The target is the HTH-type transcriptional regulator SarZ, from Bacillota.

Target sequence: MDAFAAQLNGLLVDTFRTILKVEEQMLRDRHTLDLSISEMHLIESVGKGKEEGLTISSIAEDLSISLPSVTVAINKLQAKGYVEKFRGGTDSRMVYVKLTRNGRHVDAMHRRFHEIMVENIARDMDEAEKEALSRGIVRLNAFFRGKLKPEVN

Starting minibinder: PSEEEREEERRYQKIAKELMEKFKGILREELGERWAKLLENAYKDLNKRGFSGKEIIGDLEFLYKTAMASQ

Modelled complex:
């Protein structure tokens, strides 16, 4: 394994572990939240729909998990007061999910937390470094998204 | 809401603004202008979204601690 390949392998493994640990620490530091990491990611996904909301199917696709799993998790989050289900305007058979006031608060703070982390990462990078990082991340994202199963049940 | 509740909310909003200015100043001096701007923008966004002064105080404390701990 050449030096680049060995370094990339070590960095990817360590980075994935560290990202999860940082997310766990953020939840502990906000000890008044009754949310898991997976629930935070679900709230973030729902928030992408803004006031129009998202369907269960769209959320499942965004998170690459099954429709039944999203349905169970959404019901739990609704019971906790972070999301609400509602029917579409012109097609009452379509069920949408959007964030409540409390859900929007949690989502806003989560997004600000990530903004702080990204600013710290980028602080001392020049423009060439930023461009190279962006190209690398785009390639990694495309690769791993291509490994995910397209089916959502 | 009662007049007493409205007066309490105004007091918390004043405290939140004062705390934002304090933390912004510290972040600017210790970490730089970009961090001060990030905190101020967070404060403005939380206000625009209609969160209470008490909620904003807690949010500012969390964001400030997060920024300082990242160093």
């Amino acid at each position: 394994m050449d030096a680049f390949a060995a370094q990339l392998n070590g960095l990817l493994v360590d980075t994935f572990r560290t990202i999860l640990k940082v997310e766990e620490q953020m939840l502990r530091d906000r000890h008044t939240l009754d949310l898991s990491i997976s629930e935070m990611h679900l709230i973030e996904s729902v928030g992408k729909g803004k006031e129009e909301g998202l369907t269960i199917s769209s959320i499942a696709e965004d998170l690459s998990i099954s429709l039944p799993s999203v349905t169970v998790a959404i019901n739990k989050l609704q019971a906790k007061g972070y999301v609400e289900k509602f029917r579409g305007g012109t097609d009452s058979r379509m069920v949408y999910v959007k964030l409540t006031r409390n859900g929007r608060h949690v989502d806003a703070m989560h997004r600000r937390f990530h903004e702080i982390m990204v600013e710290n990462i980028a602080r001392d990078m020049d423009e060439a470094e930023k461009e190279a990082l962006s190209r690398g991340i785009v390639r990694l994202n495309a690769f791993f998204r291509g490994k995910l199963k397209p089916e959502v049940n | 809401p009662s007049e007493e509740e409205r007066e309490e909310e105004r007091r918390y909003q004043k405290i939140a603004k004062e705390l934002m200015e304090k933390f912004k100043g510290i972040l600017r001096e210790e970490l730089g202008e970009r961090w001060a701007k990030l905190l101020e923008n967070a404060y403005k966004d939380l206000n625009k979204r209609g969160f209470s002064g008490k909620e904003i105080i807690g949010d500012l404390e969390f964001l400030y601690k997060t920024a300082m701990a990242s160093q």

Nothing here has been assayed: all structures and all effects on binding are a model's predictions.

For N41E+D45F, the model expects binding to fall. In the incumbent, the best design so far, both helix 2 residues engage target Arg112, Asn41 through a backbone hydrogen bond and Asp45 through a salt bridge. The variant has no reliable pose. Losing the carboxylate at 45 is a plausible cause, though the replacements are not tested separately.

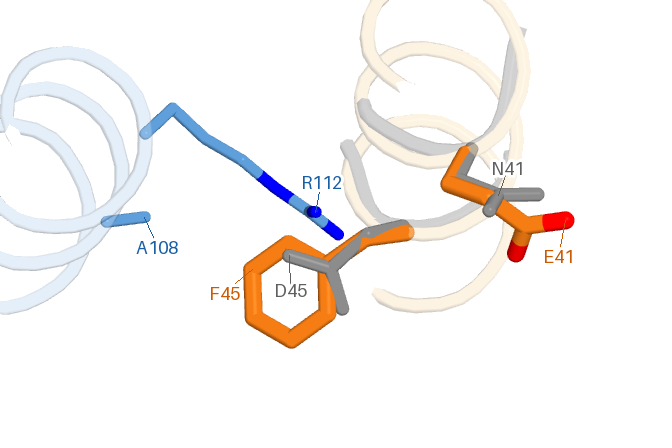
N41E+D45F laid onto the incumbent's pose near target Ala108 and Arg112, with old side chains gray, new ones orange and target residues blue. Dashes in these pictures mark polar contacts in a single prediction; the text goes by what most predictions agree on, which may be fewer bonds.

Taken on its own, F51M appears to disfavor binding in the model. Binder Phe51 sits in the loop between helices 2 and 3, against target Arg101 and His105. With methionine, the complex cannot be placed with confidence. A flat, rigid ring probably suits these planar side chains better than a flexible chain does.

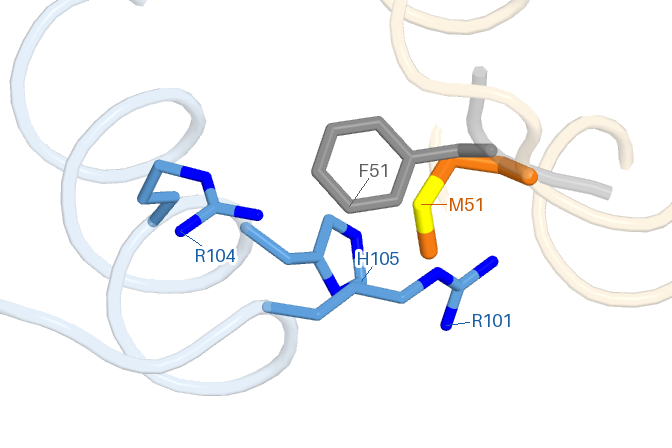
F51M beside target Arg101, Arg104 and His105.

F62Y is likely a wash for predicted binding. Binder Phe62, on helix 3, rests against target Met26, Arg30, Met109 and Phe113. Tyrosine keeps Arg30 and Met109 but loses the others, so an aromatic ring seems tolerable here even with an added hydroxyl. The incumbent stays.

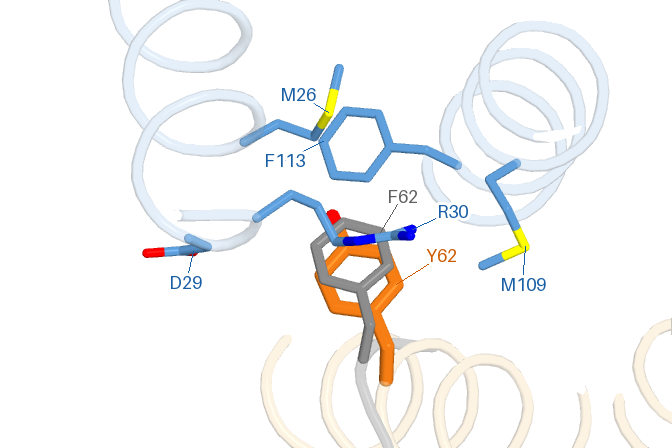
F62Y among target Met26, Asp29, Arg30, Met109 and Phe113.

With D45I+R49F, the binder is predicted to hold the target more loosely. On helix 2, Asp45 pairs with target Arg112, while Arg49 only grazes target Ala108. No dependable pose emerges. Again a hydrophobic residue at 45 cannot form the salt bridge, and again a second replacement may share the blame.

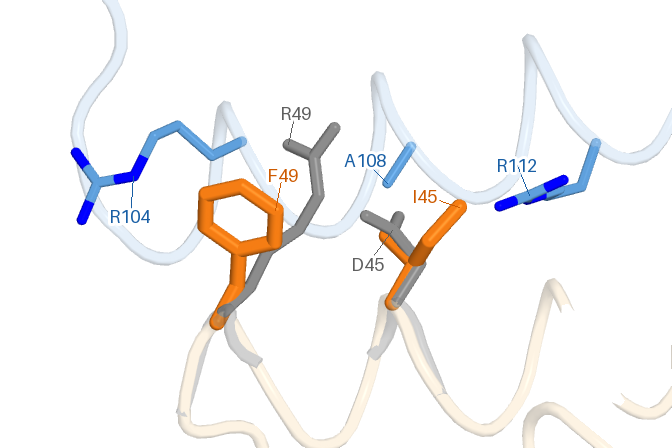
D45I+R49F laid onto the incumbent's pose near target Arg104, Ala108 and Arg112.

Variant D59S, modelled against the target, shows a loss in affinity. Binder Asp59, on helix 3, forms a salt bridge with target Arg30, hydrogen-bonds to His105 and lies against His105 and Met109. Serine is shorter and uncharged, probably unable to serve these partners, and the binding mode becomes uncertain.

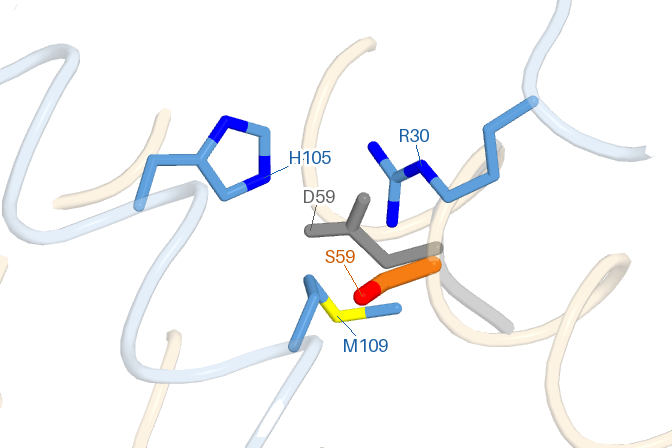
D59S laid onto the incumbent's pose near target Arg30, His105 and Met109.

For D59N, the model expects binding to drop. Asparagine nearly matches aspartate in shape and can still hydrogen-bond, yet it too gives no trustworthy pose. This suggests that the negative charge facing target Arg30 is what counts at binder position 59.

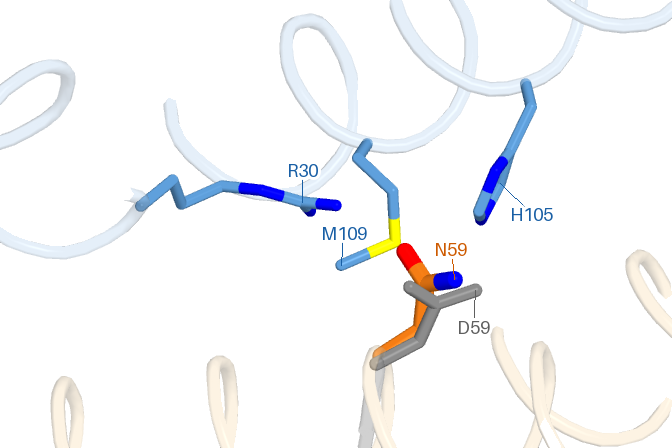
D59N superimposed on the incumbent's pose near target Arg30, His105 and Met109.

By itself, L63K appears to work against predicted binding. Binder Leu63, on helix 3, nestles against target Met109, Arg112 and Ile116, and with lysine the model cannot settle on a complex. A positive charge is presumably unwelcome between hydrophobic side chains and next to an arginine.

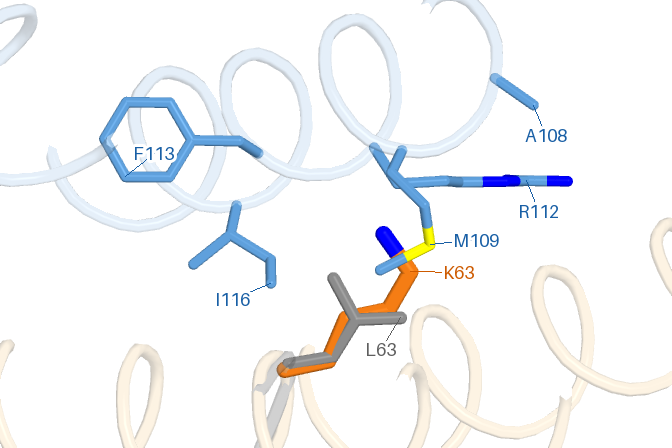
L63K laid onto the incumbent's pose near target Ala108, Met109, Arg112, Phe113 and Ile116.

F62Q+S70L is likely a setback for computed binding. It removes the binder ring that meets target Met26, Arg30, Met109 and Phe113, and puts leucine at the end of helix 3, where Ser70 touches target Asn120. The resulting pose is unreliable. Polarity in a greasy site and grease in a polar one could each be responsible.

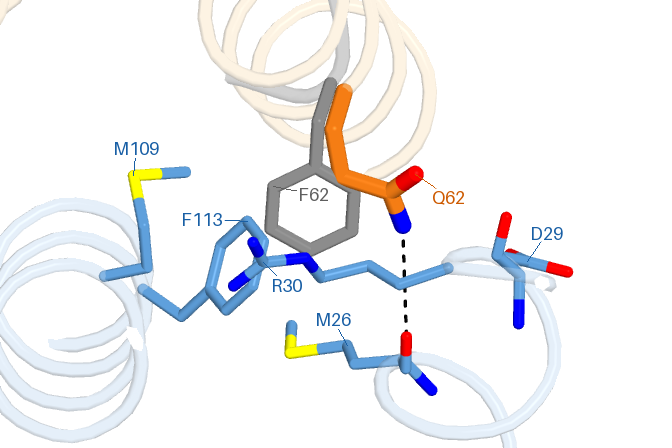
F62Q among target Met26, Asp29, Arg30, Met109 and Phe113.

With A67M, the binder is predicted to grip the target more tightly. Ala67, on helix 3, hardly reaches target Ile116, whereas methionine packs against it, probably filling spare hydrophobic space. Elsewhere, binder Phe51 picks up target Arg104 and binder Leu63 loses target Arg112. This variant becomes the incumbent.

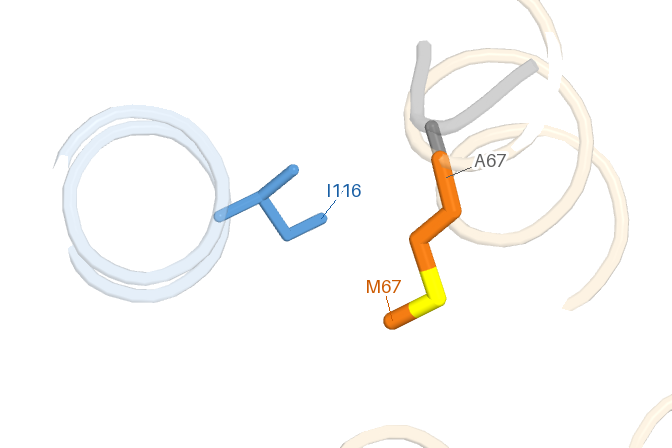
A67M beside target Ile116.

Variant W35Y+F62W shows a computed gain in affinity. On binder helix 2, Trp35 lies against target Ile116, Glu119 and Asn120; tyrosine gives up Ile116, keeps Glu119, reaches Arg123 and hydrogen-bonds to Asn120. On helix 3, Trp62 retains phenylalanine's target partners, Met26, Arg30, Met109 and Phe113, with a larger ring system. The new hydrogen bond, the broader ring or both could supply the gain. Both replacements join Met67 in the incumbent.

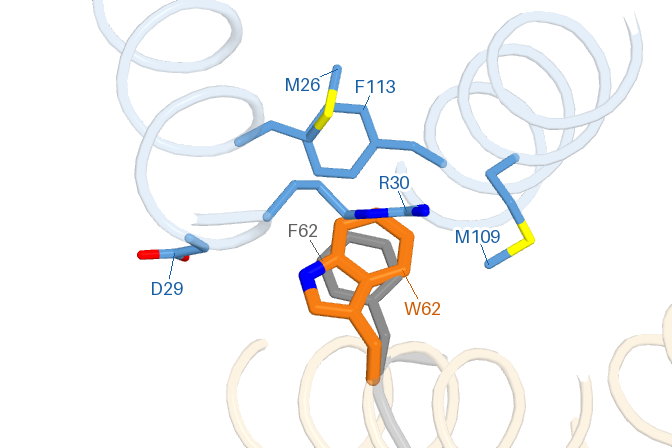
F62W among target Met26, Asp29, Arg30, Met109 and Phe113.

For T66I, the model expects binding to hold. Threonine and isoleucine, both branched at the beta carbon, meet the same target residues from helix 3, Phe113 and Ile116. Binder Leu38 also gains contact with target Ile116, but the extra hydrophobicity brings no clear benefit, and Thr66 stays.

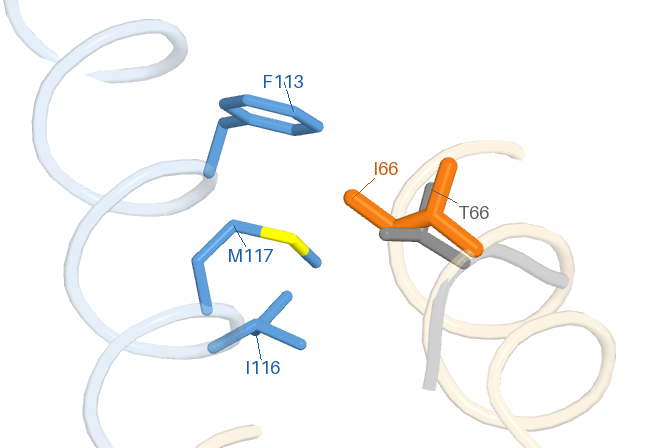
T66I beside target Phe113, Ile116 and Met117.

Taken as a pair, L31Y+F51I appears to disfavor predicted binding strongly. Leu31, on binder helix 1, has a backbone hydrogen bond to target Arg123, which Tyr31 merely brushes. In the loop, Phe51 spans target Arg101, Arg104 and His105, but isoleucine keeps only His105. The backbone hydrogen bond between binder Asn41 and target Arg112 also goes. The result fits the earlier sign that position 51 prefers a ring, although L31Y may contribute.

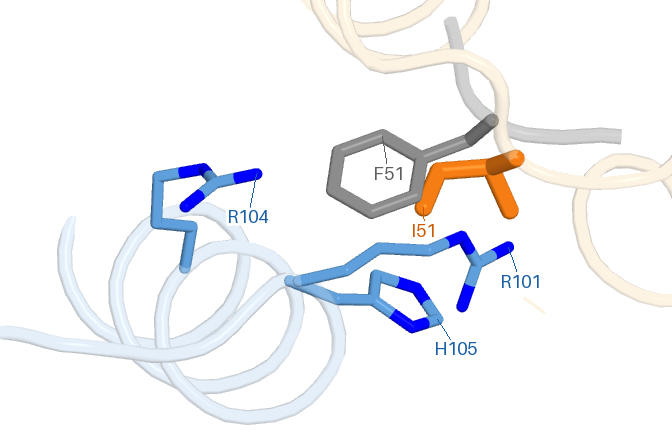
F51I beside target Arg101, Arg104 and His105.

R49Q is likely an improvement in predicted binding. At this helix 2 position, arginine and glutamine both just skim target Arg104 and Ala108, and the only contact gained is between binder Leu38 and target Glu115. The contacts do little to explain the result, though removing a positive charge near an arginine-rich target surface may ease repulsion. Gln49 is carried forward in the new incumbent.

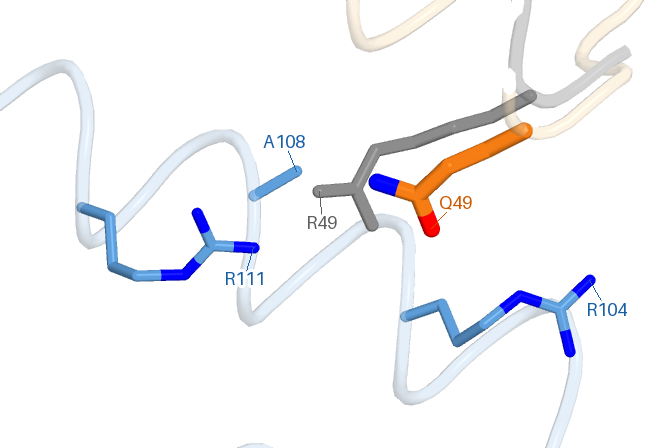
R49Q near target Arg104, Ala108 and Arg111.

With L38F, the binder is expected to bind the target more loosely. Leu38, on helix 2, lies against target Glu115 and Glu119; phenylalanine keeps Glu115 and trades Glu119 for Arg112 and Ile116. Binder Leu31 gains a backbone hydrogen bond to target Arg123, but binder Asn41 loses its bond to target Arg112 and binder Leu46 leaves target Met109. The bulkier ring may be nudging helix 2 out of its seat.

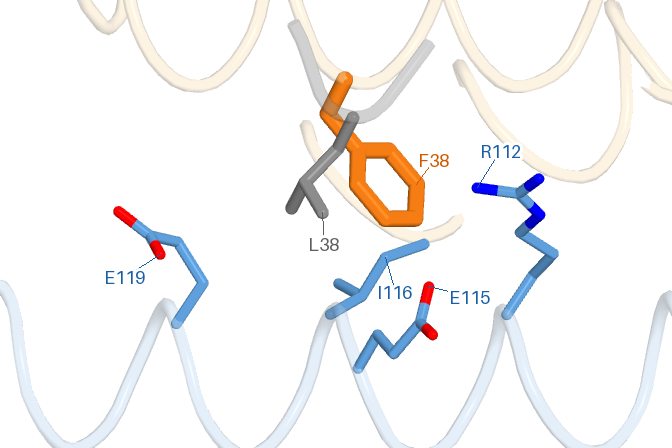
L38F among target Arg112, Glu115, Ile116 and Glu119.

Variant T66I, now modelled on the incumbent carrying Gln49, shows essentially no change in affinity. Isoleucine again covers target Phe113 and Ile116, as threonine does. Binder Tyr35 gains a hydrogen bond to the backbone of target Asn120, and binder Lys65 a salt bridge with target Asp29, while binder Gln71 loses its hydrogen bond to target Arg123. These shifts bring no evident advantage, so Thr66 remains.

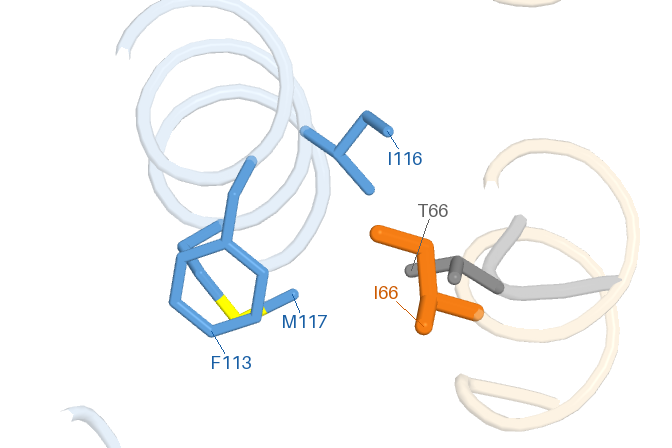
T66I with target Phe113, Ile116 and Met117.

For R34G+L63P, the model expects binding to fall sharply. Glycine removes the salt bridge and nearly all the packing between binder Arg34, on helix 2, and target Glu119. Proline loses the contact of binder Leu63 with target Met109 and only grazes Ile116. Both residues also tend to destabilize helices, which may explain the wider rearrangement. Binder Leu38 moves from target Glu119 to Ile116, and binder Asn41 and Leu46 lose target Arg112 and Met109, respectively. A new salt bridge from binder Asp45 to target Arg111 and new contact between binder Trp62 and target Arg112 do not compensate. Each replacement's share is unknown.

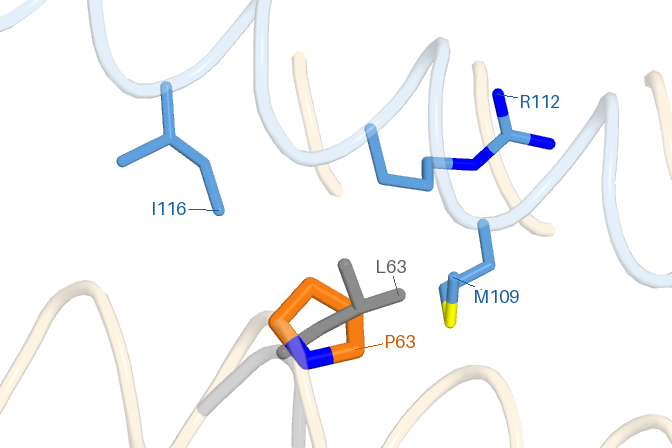
L63P near target Met109, Arg112 and Ile116.

On its own, D59K appears to weaken predicted binding severely. It reverses the charge of the binder residue that pairs with target Arg30 and hydrogen-bonds to His105, and no credible pose remains. Lysine would be expected to repel Arg30, which agrees with the serine and asparagine variants in pointing to a need for negative charge.

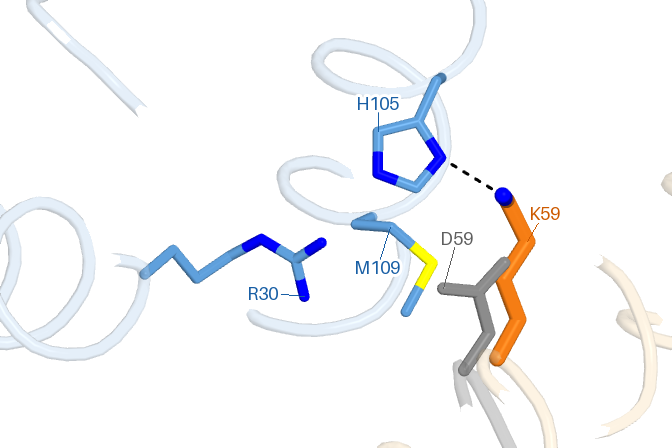
D59K laid onto the incumbent's pose near target Arg30, His105 and Met109.

A69S is likely neutral for computed binding. Neither alanine nor serine at this helix 3 position makes lasting contact with the target, so the added hydroxyl presumably has little to act on. The incumbent is unchanged.

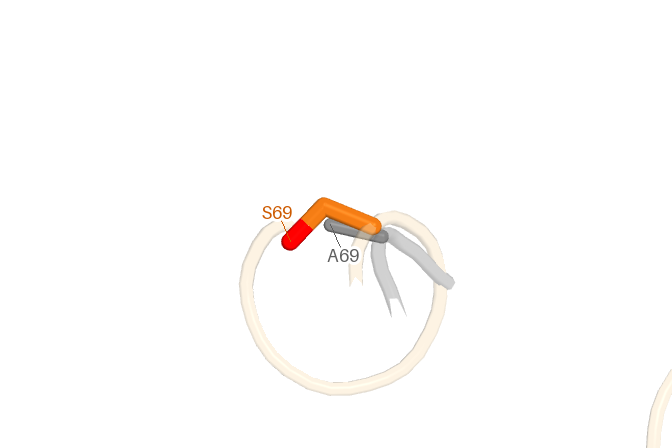
A69S, with no target residue close enough to be drawn.

The best design overall carries W35Y+R49Q+F62W+A67M. It is predicted to bind far better than the starting design, and its interface is modelled with confidence.

Final sequence: PSEEEREEERRYQKIAKELMEKFKGILREELGERYAKLLENAYKDLNKQGFSGKEIIGDLEWLYKTMMASQ

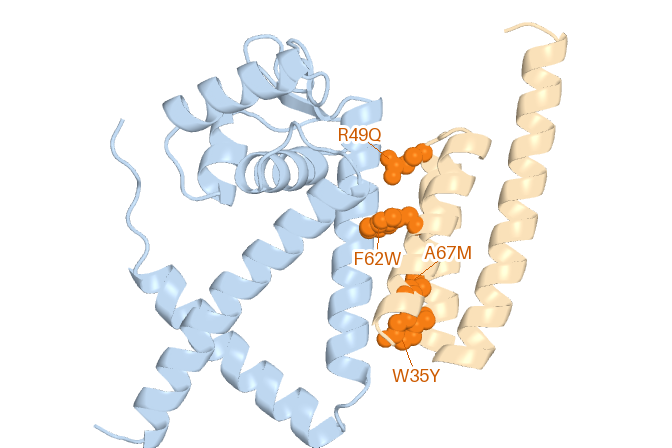
The whole final complex, with the target pale blue, the binder pale orange and the side chains that differ from the start as orange spheres.

The predictions favor a binder that covers the target's hydrophobic patch of Met26, Met109, Phe113 and Ile116, mainly from helix 3. That means an aromatic residue at binder position 62, leucine at 63, either threonine or isoleucine at 66, and methionine rather than alanine at 67. Trp62 is favored together with Tyr35, which hydrogen-bonds to target Asn120, but their separate merits are unresolved.

Around that patch, the model prefers complementary charge and shape. The clearest case is binder Asp59, facing target Arg30 and His105. The best design also keeps binder Asp45 with target Arg112 and binder Arg34 with target Glu119, both replaced only in paired variants, and the untested pairing of binder Glu55 with target Arg101. The loop favors phenylalanine at 51 against target Arg101, Arg104 and His105, and position 49 does better with glutamine than with arginine.

The predictions argue against neutralizing or reversing the charge at binder position 59, putting lysine at 63, removing the ring at 51 or enlarging Leu38 to phenylalanine. On the weaker evidence of paired replacements, they also discourage hydrophobic residues at 45, glutamine at 62, and glycine or proline within the contacting helices.